Antibody substitutions against an archaeal Roadblock/LAMTOR2 protein

The target is a Roadblock/LAMTOR2 domain-containing protein from Archaea. The antibody's site on it spans a helix near the N-terminus, parts of two strands and several loops rich in charged residues.

Target sequence: MIERGLQDIVALRGVASVLLVEEDGFVVYRTEPEDSDDTLTISKWLEMTRTVEAQATITLVMERGYVVLKPVARRTLMVSCERNVNLGAVRKVLDELDWAA

Starting antibody Fv: VH: EVQLQESGPSLVKPSQTLSLTCSVTGDLVANANWSWIRKFPGNKLEYMGYINQYGTARYHPSLKSRISITRDTSKNQYYLQLNSVTTEDTATYYCASYQLDVWGAGTTVTVSS VL: DIVLTQSPATLSVTPGDSVSLSCRASQSVIFDLHWYQQKSHESPRLLIKYISIRESGIPSRFSGSGSGTDFTLSINSVETEDFGMYFCQQTRSSPRTFGGGTKLEIK

Predicted starting complex, target first:
């Protein structure tokens, strides 16, 4: 279930990376590991999800793209997208799939 | 429709720098992530690295000391620079989209005296 | 580096045959495994992404399966335009790596 949802998201054109993280920041799944350390970024994004209403999806508009943060049960799905992505398609897949673990 | 086209020299002498250009049409270089791949004689493919939509590049560890991937968003191009080449760098070089769903035609580079 | 070992190196078949091409990873790549075709004098073409998702425009006779370390590209009823090289690629771990390829040729 969760694995199938991950496959569907990562396969979308314009999705650059996907992370699935636990409440404490432990990475359950990530697309290709980067050389760069993104630990601080993950912590900031998790903190942001805690400052909004529970289970709300957050879309961050970045200079050259988007980041979608979606709470999934006790985990957070973090989808980094290129500027040219069909953001509606990404949000539709995130909303239509059963992400219960 | 996104299209990619490599250009650059077909012959480079050992110890020189190999410089290639990828010209992109149908999308903006600044809006996506872009890759360089090469294919050696004998059908071995190597992923060399990519440049992301923010202009930050990531490289194959074995090439990190001599590779540079850059871009010029005003010309809608991105570039490969490989320093201190040897005959082992003889290959066909491809530019491609990050997800490798769109590839350029490829350009063959021979490193020879 | 994750090594992808493709077998067989060469597969000789008659059009209409069904075939399977193997790709084995030196460690788990989860589902981050992709397949490419390269015909003579052409650039590689993405066929299958993430084990089993066909790229747009790829005929349904191509399918992918597997998990973890063992993956298969299947071609049901090979057609004459299918002859060429087939490569697997993993994107789980840096550096991204390709397999050595399988040549599909006419018997």
């Amino acid at each position: 279930m969760i694995e199938r949802g991950l496959q569907d998201i990562v396969a979308l054109r314009g999705v650059a990376s996907v992370l699935l993280v636990e409440e404490d920041g432990f990475v359950v799944y990530r697309t290709e590991p980067e050389d760069s350390d993104d630990t601080l970024t993950i912590s900031k994004w998790l903190e942001m999800t805690r400052t909004v209403e529970a289970q709300a999806t957050i879309t961050l508009v970045m200079e050259r793209g988007y980041v979608v943060l979606k709470p999934v049960a006790r985990r957070t799905l973090m989808v980094s997208c290129e500027r040219n992505v069909n953001l509606g398609a990404v949000r539709k897949v995130l909303d239509e799939l059963d992400w219960a673990a | 429709e996104v299209q990619l086209q490599e250009s650059g020299p077909s012959l480079v002498k050992p110890s020189q720098t190999l410089s290639l250009t990828c010209s992109v049409t149908g999308d903006l270089v600044a809006n996506a992530n872009w890759s360089w791949i090469r294919k050696f004689p004998g059908n071995k493919l190597e992923y060399m690295g990519y440049i992301n939509q923010y202009g930050t590049a990531r490289y194959h560890p074995s090439l990190k000391s001599r590779i540079s991937i850059t871009r010029d968003t005003s010309k809608n191009q991105y570039y490969l620079q490989l320093n201190s080449v040897t005959t082992e760098d003889t290959a066909t070089y491809y530019c491609a989209s990050y997800q490798l769903d769109v590839w350029g035609a490829g350009t063959t580079v021979t490193v020879s005296s | 580096d994750i090594v992808l070992t493709q077998s067989p190196a060469t597969l000789s078949v008659t059009p209409g045959d069904s075939v399977s091409l193997s790709c084995r990873a030196s460690q788990s790549v989860i589902f981050d495994l992709h397949w490419y075709q390269q015909k003579s004098h052409e650039s590689p073409r993405l066929l299958i992404k993430y084990i089993s998702i066909r790229e747009s425009g790829i005929p349904s006779r191509f399918s992918g399966s597997g998990s973890g370390t063992d993956f298969t590209l299947s071609i049901n009823s090979v057609e004459t335009e299918d002859f060429g090289m087939y490569f697997c690629q993993q994107t789980r771990s840096s550096p991204r790596t390709f397999g050595g390829g399988t040549k599909l040729e006419i018997k």

Numbering is sequential along each chain. All structures and outcomes here are computed, with no measurements behind them. Each variant is built from and compared with the working design, the best so far.

I'm tempted to drop heavy-chain p.Arg58Ser from the panel. Would that mean missing a better binder?

Result: No, predicted binding is about the same, and arginine stays. In CDR-H2, Arg58 forms a salt bridge with target Glu34. Serine instead hydrogen-bonds to and rests against target Asp35, which may offset the lost bridge.

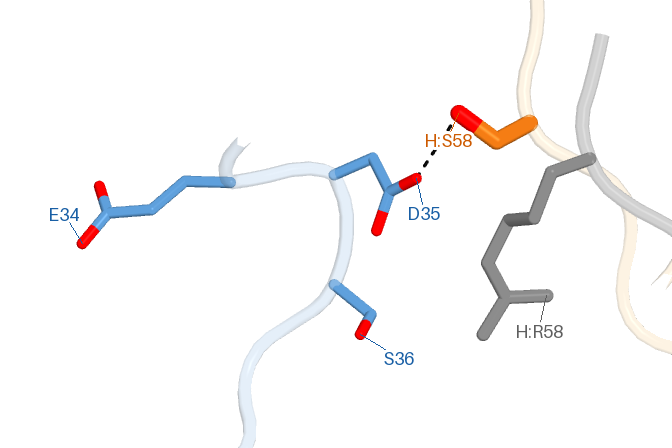
Heavy-chain p.Arg58Ser, with the old side chain gray, the new one orange, and target Glu34, Asp35 and Ser36 blue. Here and below, any dashes link polar atoms that lie close in one sampled model; the text counts only contacts that most of the models share.

Does light-chain p.Tyr50Lys + p.Ser94Val weaken the interaction with the target?

Result: Yes, it is predicted to weaken greatly, and neither substitution is kept. Tyr50 in CDR-L2 covers target Val10 and Ala11, while Ser94 in CDR-L3 only grazes the target. A charged lysine may suit that nonpolar patch poorly, but the variant cannot be placed reliably, and neither change is tested alone.

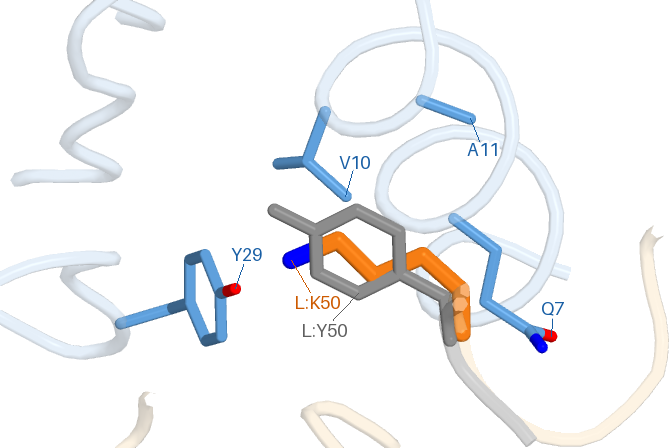
Light-chain p.Tyr50Lys with target Gln7, Val10, Ala11 and Tyr29.

Suppose heavy-chain p.Asn52Tyr were present. Would the antibody become a poorer binder?

Result: No, a better one by prediction, and Tyr52 joins the working design. Asn52 in CDR-H2 makes no consistent contact, whereas tyrosine hydrogen-bonds to target Glu34, so its longer reach probably helps. Heavy-chain Asn31 also gains a backbone hydrogen bond with target Asn84.

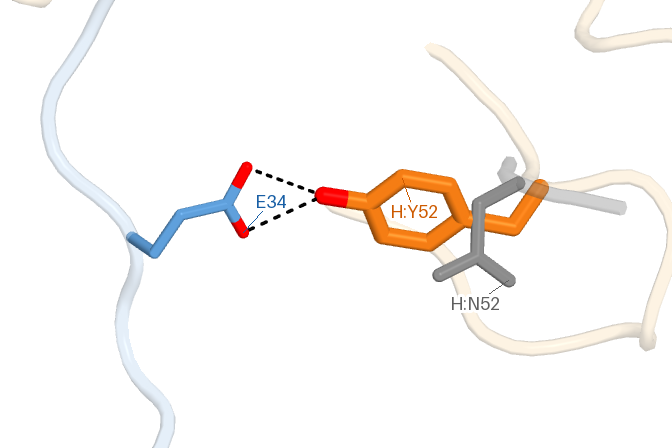
Heavy-chain p.Asn52Tyr with target Glu34.

Would dropping heavy-chain p.Tyr54Glu + light-chain p.Tyr50Val mean missing a better binder?

Result: Yes, keep both; predicted binding improves. In CDR-H2, Glu54 replaces tyrosine's hydrogen bond to target Arg64 with a salt bridge. In CDR-L2, Val50 preserves the backbone hydrogen bond to target Gln7 and the packing against Val10 and Ala11. Charge pairing and a compact nonpolar fit are both plausible contributors, and cannot be separated here.

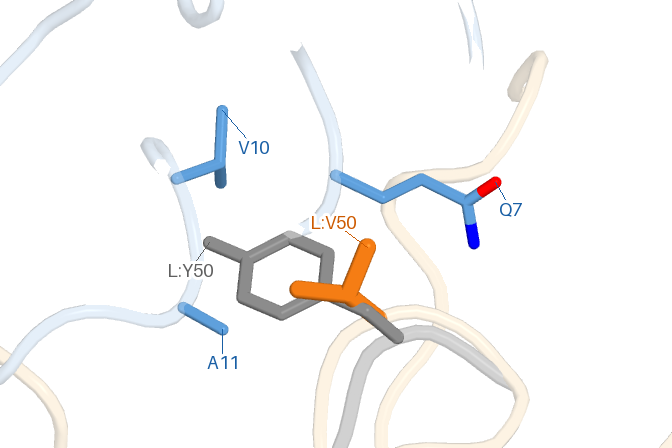
Light-chain p.Tyr50Val with target Gln7, Val10 and Ala11.

Does light-chain p.Ser52Thr + p.Ser94Arg weaken the interaction?

Result: No, modelled binding is essentially unaffected, and both serines stay. Position 52 in CDR-L2 only brushes target Gln7 either way. Arg94 trades serine's packing on target Pro33 for a hydrogen bond to its backbone and a salt bridge with Glu32. That bridge may add little because light-chain Arg96 already pairs with the same glutamate.

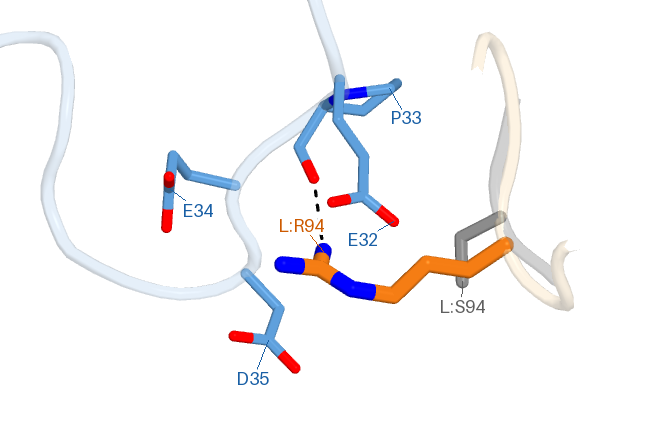
Light-chain p.Ser94Arg with target Glu32 through Asp35.

Suppose the antibody carried heavy-chain p.Asp27Val + light-chain p.Phe31Met. Would it be a poorer binder?

Result: Yes, a far poorer one is predicted, and the pair is discarded. Asp27 in CDR-H1 hydrogen-bonds to target Asn84, and Phe31 in CDR-L1 nestles among target Glu3, Leu6, Gln7, Val10 and Tyr29. Losing the polar group, the flat ring or both could be responsible, but there is no dependable model of the new contacts.

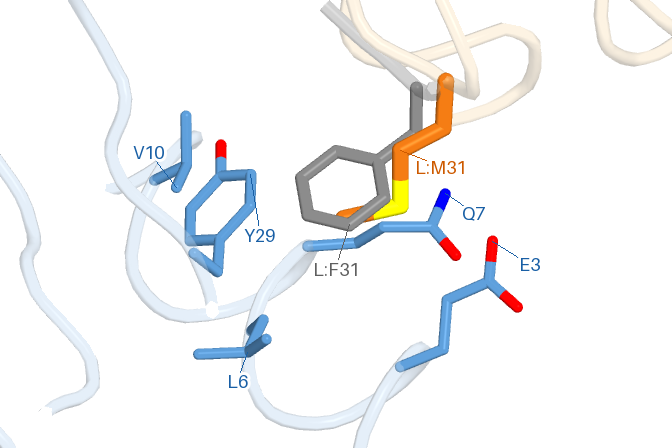
Light-chain p.Phe31Met, overlaid on the earlier design's pose, with target Glu3, Leu6, Gln7, Val10 and Tyr29.

I'm tempted to skip heavy-chain p.Tyr52Leu + light-chain p.Arg96Asp. Would I miss a better binder?

Result: No, drop it; predicted binding declines sharply. Tyr52 lies against target Arg64, and Arg96 in CDR-L3 forms a salt bridge with target Glu32. Aspartate could repel that glutamate, and leucine lacks tyrosine's ring. The variant's placement is uncertain, so both explanations are tentative.

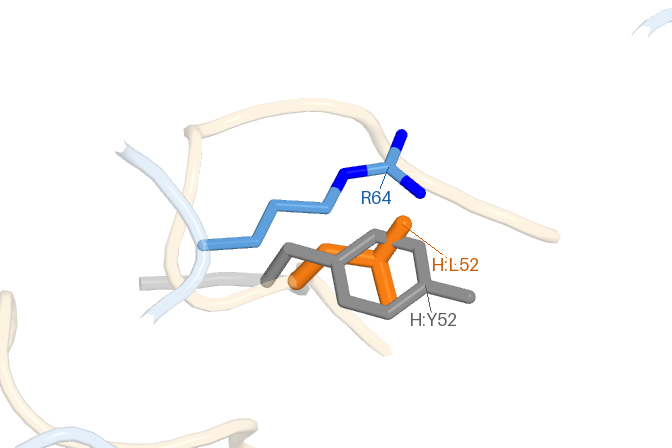
Heavy-chain p.Tyr52Leu, overlaid on the earlier design's pose, with target Arg64.

Does heavy-chain p.Asn33His + p.Gln53Asn weaken the interaction?

Result: No, it is predicted to tighten, and both substitutions carry forward. His33 in CDR-H1 keeps the backbone hydrogen bond and packing with target Glu82, and also reaches Arg64. In CDR-H2, the shorter Asn53 hydrogen-bonds to the target backbone at Glu63 instead of Arg64 and Arg83. The pair may fit these loops better, though neither can be credited alone.

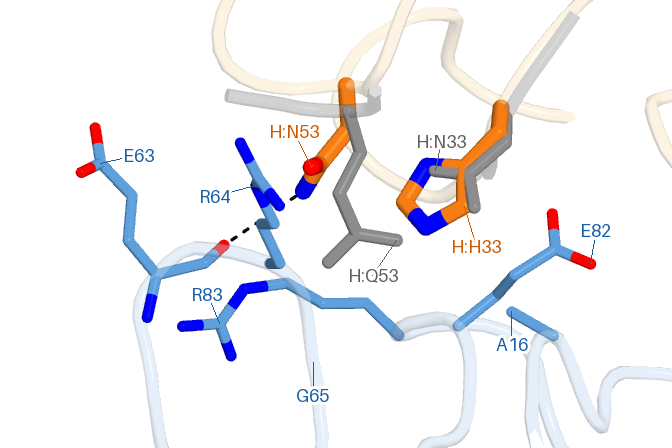
Heavy-chain p.Asn33His + p.Gln53Asn with target Glu63, Arg64, Glu82 and Arg83.

Suppose heavy-chain p.Asp27Tyr + p.Asn31Gly were present. Would binding be poorer?

Result: Yes, far poorer by prediction, so neither is adopted. Asp27 hydrogen-bonds to target Asn84, and Asn31 pairs backbone to backbone with target Arg83 and Asn84. Tyrosine might crowd this junction, and glycine might loosen CDR-H1, but no trustworthy bound arrangement emerges to confirm either idea.

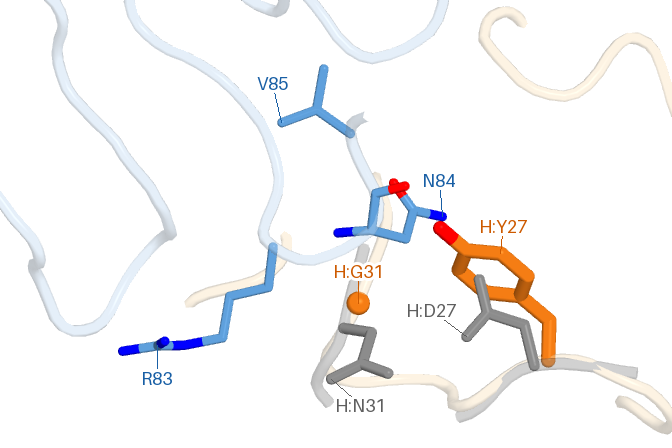
Heavy-chain p.Asp27Tyr + p.Asn31Gly, overlaid on the earlier design's pose, with target Arg83, Asn84 and Val85.

Would leaving out light-chain p.Glu55Asp mean missing a better binder?

Result: No, it is expected to bind about the same, and glutamate stays. Glu55 in CDR-L2 forms a salt bridge with target Arg13, which the shorter aspartate scarcely reaches. Heavy-chain Asp101 also pairs with that arginine, perhaps cushioning the loss.

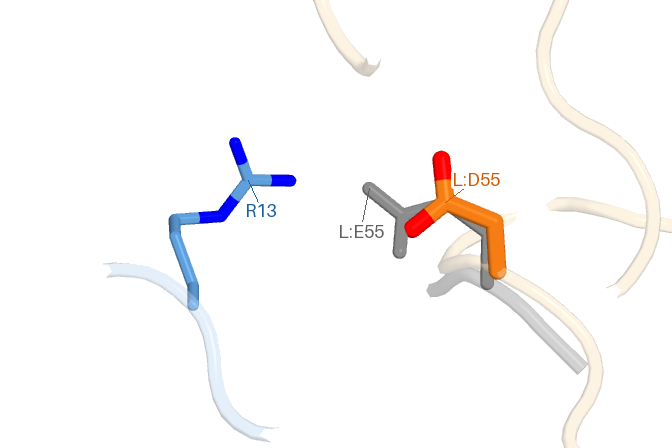
Light-chain p.Glu55Asp with target Arg13.

Does heavy-chain p.Arg58Ser weaken the interaction in the present working design?

Result: No, computed binding hardly changes, and arginine remains. Arg58 now forms a salt bridge with target Asp35 but also sits near the positive target Arg64. Serine makes no lasting contact, so the lost attraction and the relieved repulsion may cancel.

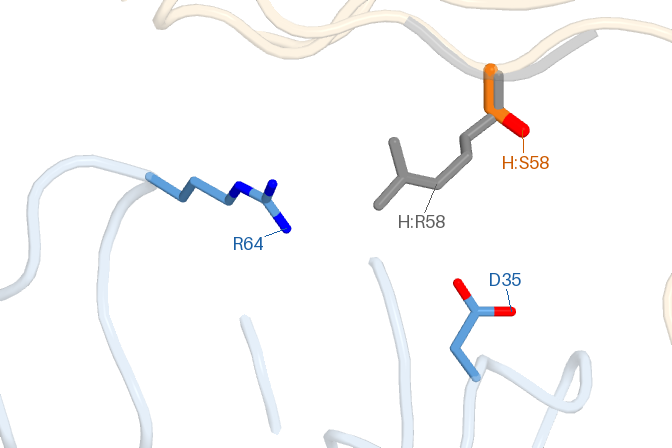
Heavy-chain p.Arg58Ser with target Asp35 and Arg64.

Suppose light-chain p.Val50Gln were present. Would the antibody be a poorer binder?

Result: No, it is predicted to be about as good, and valine stays. Glutamine retains the backbone hydrogen bond to target Gln7 and still covers Val10 and Ala11. Tyrosine does so too, suggesting that several uncharged side chains can serve here.

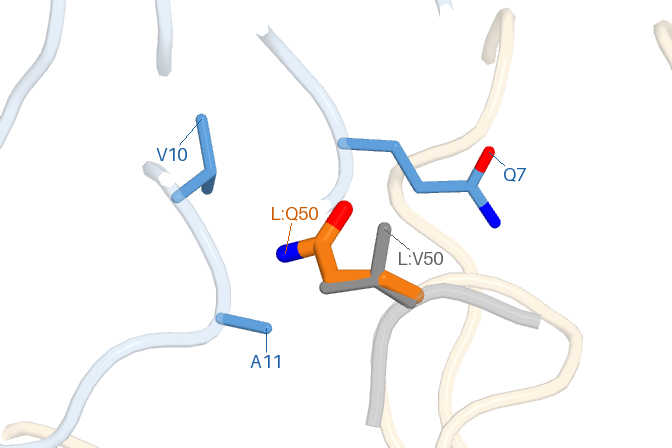
Light-chain p.Val50Gln with target Gln7, Val10 and Ala11.

I'm tempted to drop light-chain p.Ser94Gly. Would I miss a better binder?

Result: No, predicted binding is similar, and the working design stands. Serine only skims target Glu32, and glycine skims Glu32 and Pro33, so there is probably little side-chain contact to lose.

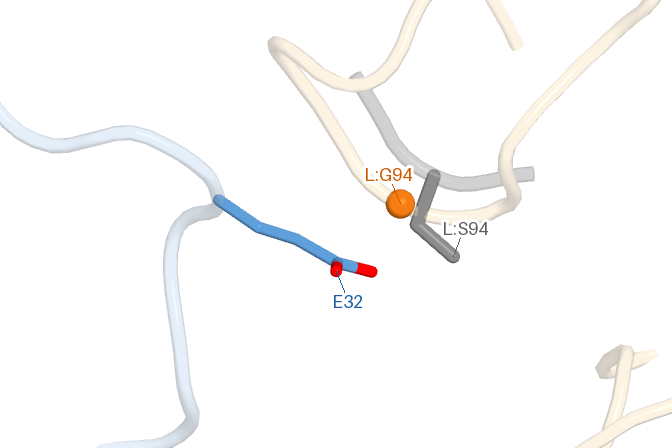
Light-chain p.Ser94Gly with target Glu32.

Does heavy-chain p.His33Glu weaken the interaction?

Result: Yes, the predicted weakening is large, so histidine stays. Glutamate keeps the backbone hydrogen bond to target Glu82 but puts a negative charge beside it, and histidine's packing against target Arg64 disappears. Repulsion is a likely cause, perhaps compounded by that lost packing.

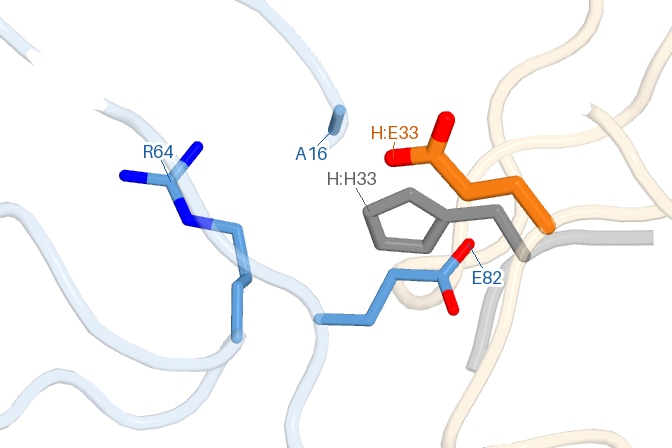
Heavy-chain p.His33Glu with target Ala16, Arg64 and Glu82.

Suppose light-chain p.Ser94Phe were present. Would the antibody become a poorer binder?

Result: No, a better one is predicted, and Phe94 is kept. Phenylalanine packs against target Glu32, which serine hardly meets. On the heavy chain, Tyr52 and Thr56 gain hydrogen bonds to target Glu34 and Arg64 respectively, and Arg58 gains a salt bridge with target Glu32. Since Arg94 also packs there without evident benefit, the gain may reflect the ring's shape or these wider adjustments.

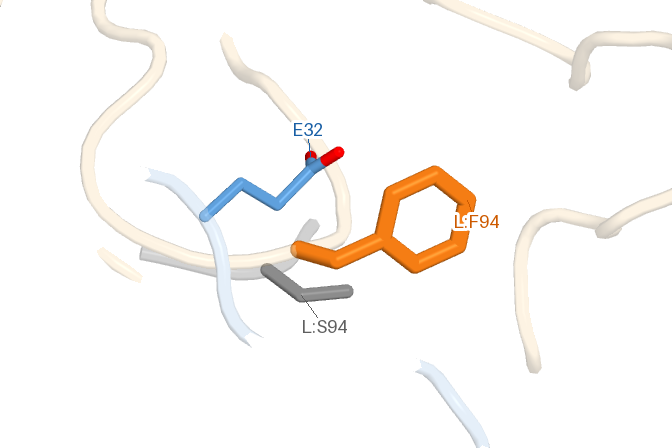
Light-chain p.Ser94Phe with target Glu32.

The best design combines heavy-chain p.Asn33His + p.Asn52Tyr + p.Gln53Asn + p.Tyr54Glu with light-chain p.Tyr50Val + p.Ser94Phe. It is predicted to bind far better than the starting antibody, with a confidently modelled interface.

Final sequence: VH: EVQLQESGPSLVKPSQTLSLTCSVTGDLVANAHWSWIRKFPGNKLEYMGYIYNEGTARYHPSLKSRISITRDTSKNQYYLQLNSVTTEDTATYYCASYQLDVWGAGTTVTVSS VL: DIVLTQSPATLSVTPGDSVSLSCRASQSVIFDLHWYQQKSHESPRLLIKVISIRESGIPSRFSGSGSGTDFTLSINSVETEDFGMYFCQQTRSFPRTFGGGTKLEIK

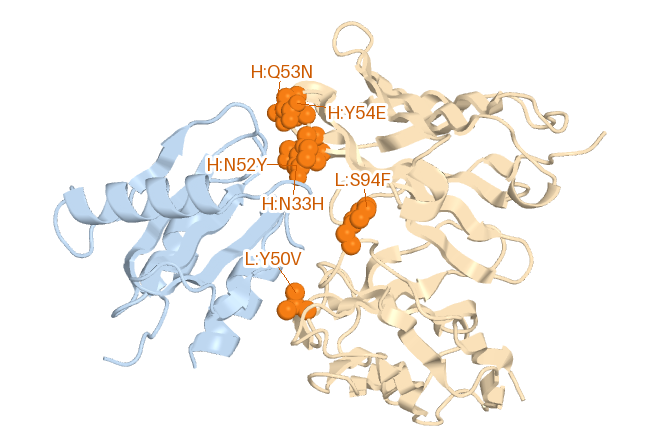
The final complex, with the target pale blue, the antibody pale orange and side chains that differ from the start as orange spheres.

On the heavy chain, the predictions favor keeping Asp27 and Asn31 along target Arg83 and Asn84, with histidine at 33 beside target Glu82. Around target Arg64, they favor aromatic Tyr52, short polar Asn53 and acidic Glu54. In CDR-H3, Gln99 hydrogen-bonds to the target backbone and Asp101 pairs with target Arg13, though neither is tested by substitution.

On the light chain, they favor aromatic Phe31 against the target's helix and Tyr29, an uncharged residue at 50 over target Val10 and Ala11, and aromatic Phe94 with positive Arg96 at target Glu32. The salt bridges from heavy-chain 58 and light-chain 55 appear dispensable where tested.

The clearest thing to avoid is glutamate at heavy-chain 33. Paired substitutions also suggest caution with lysine at light-chain 50, an acid at light-chain 96, glycine at heavy-chain 31, and replacing heavy-chain Asp27 or light-chain Phe31, although their individual costs remain unknown.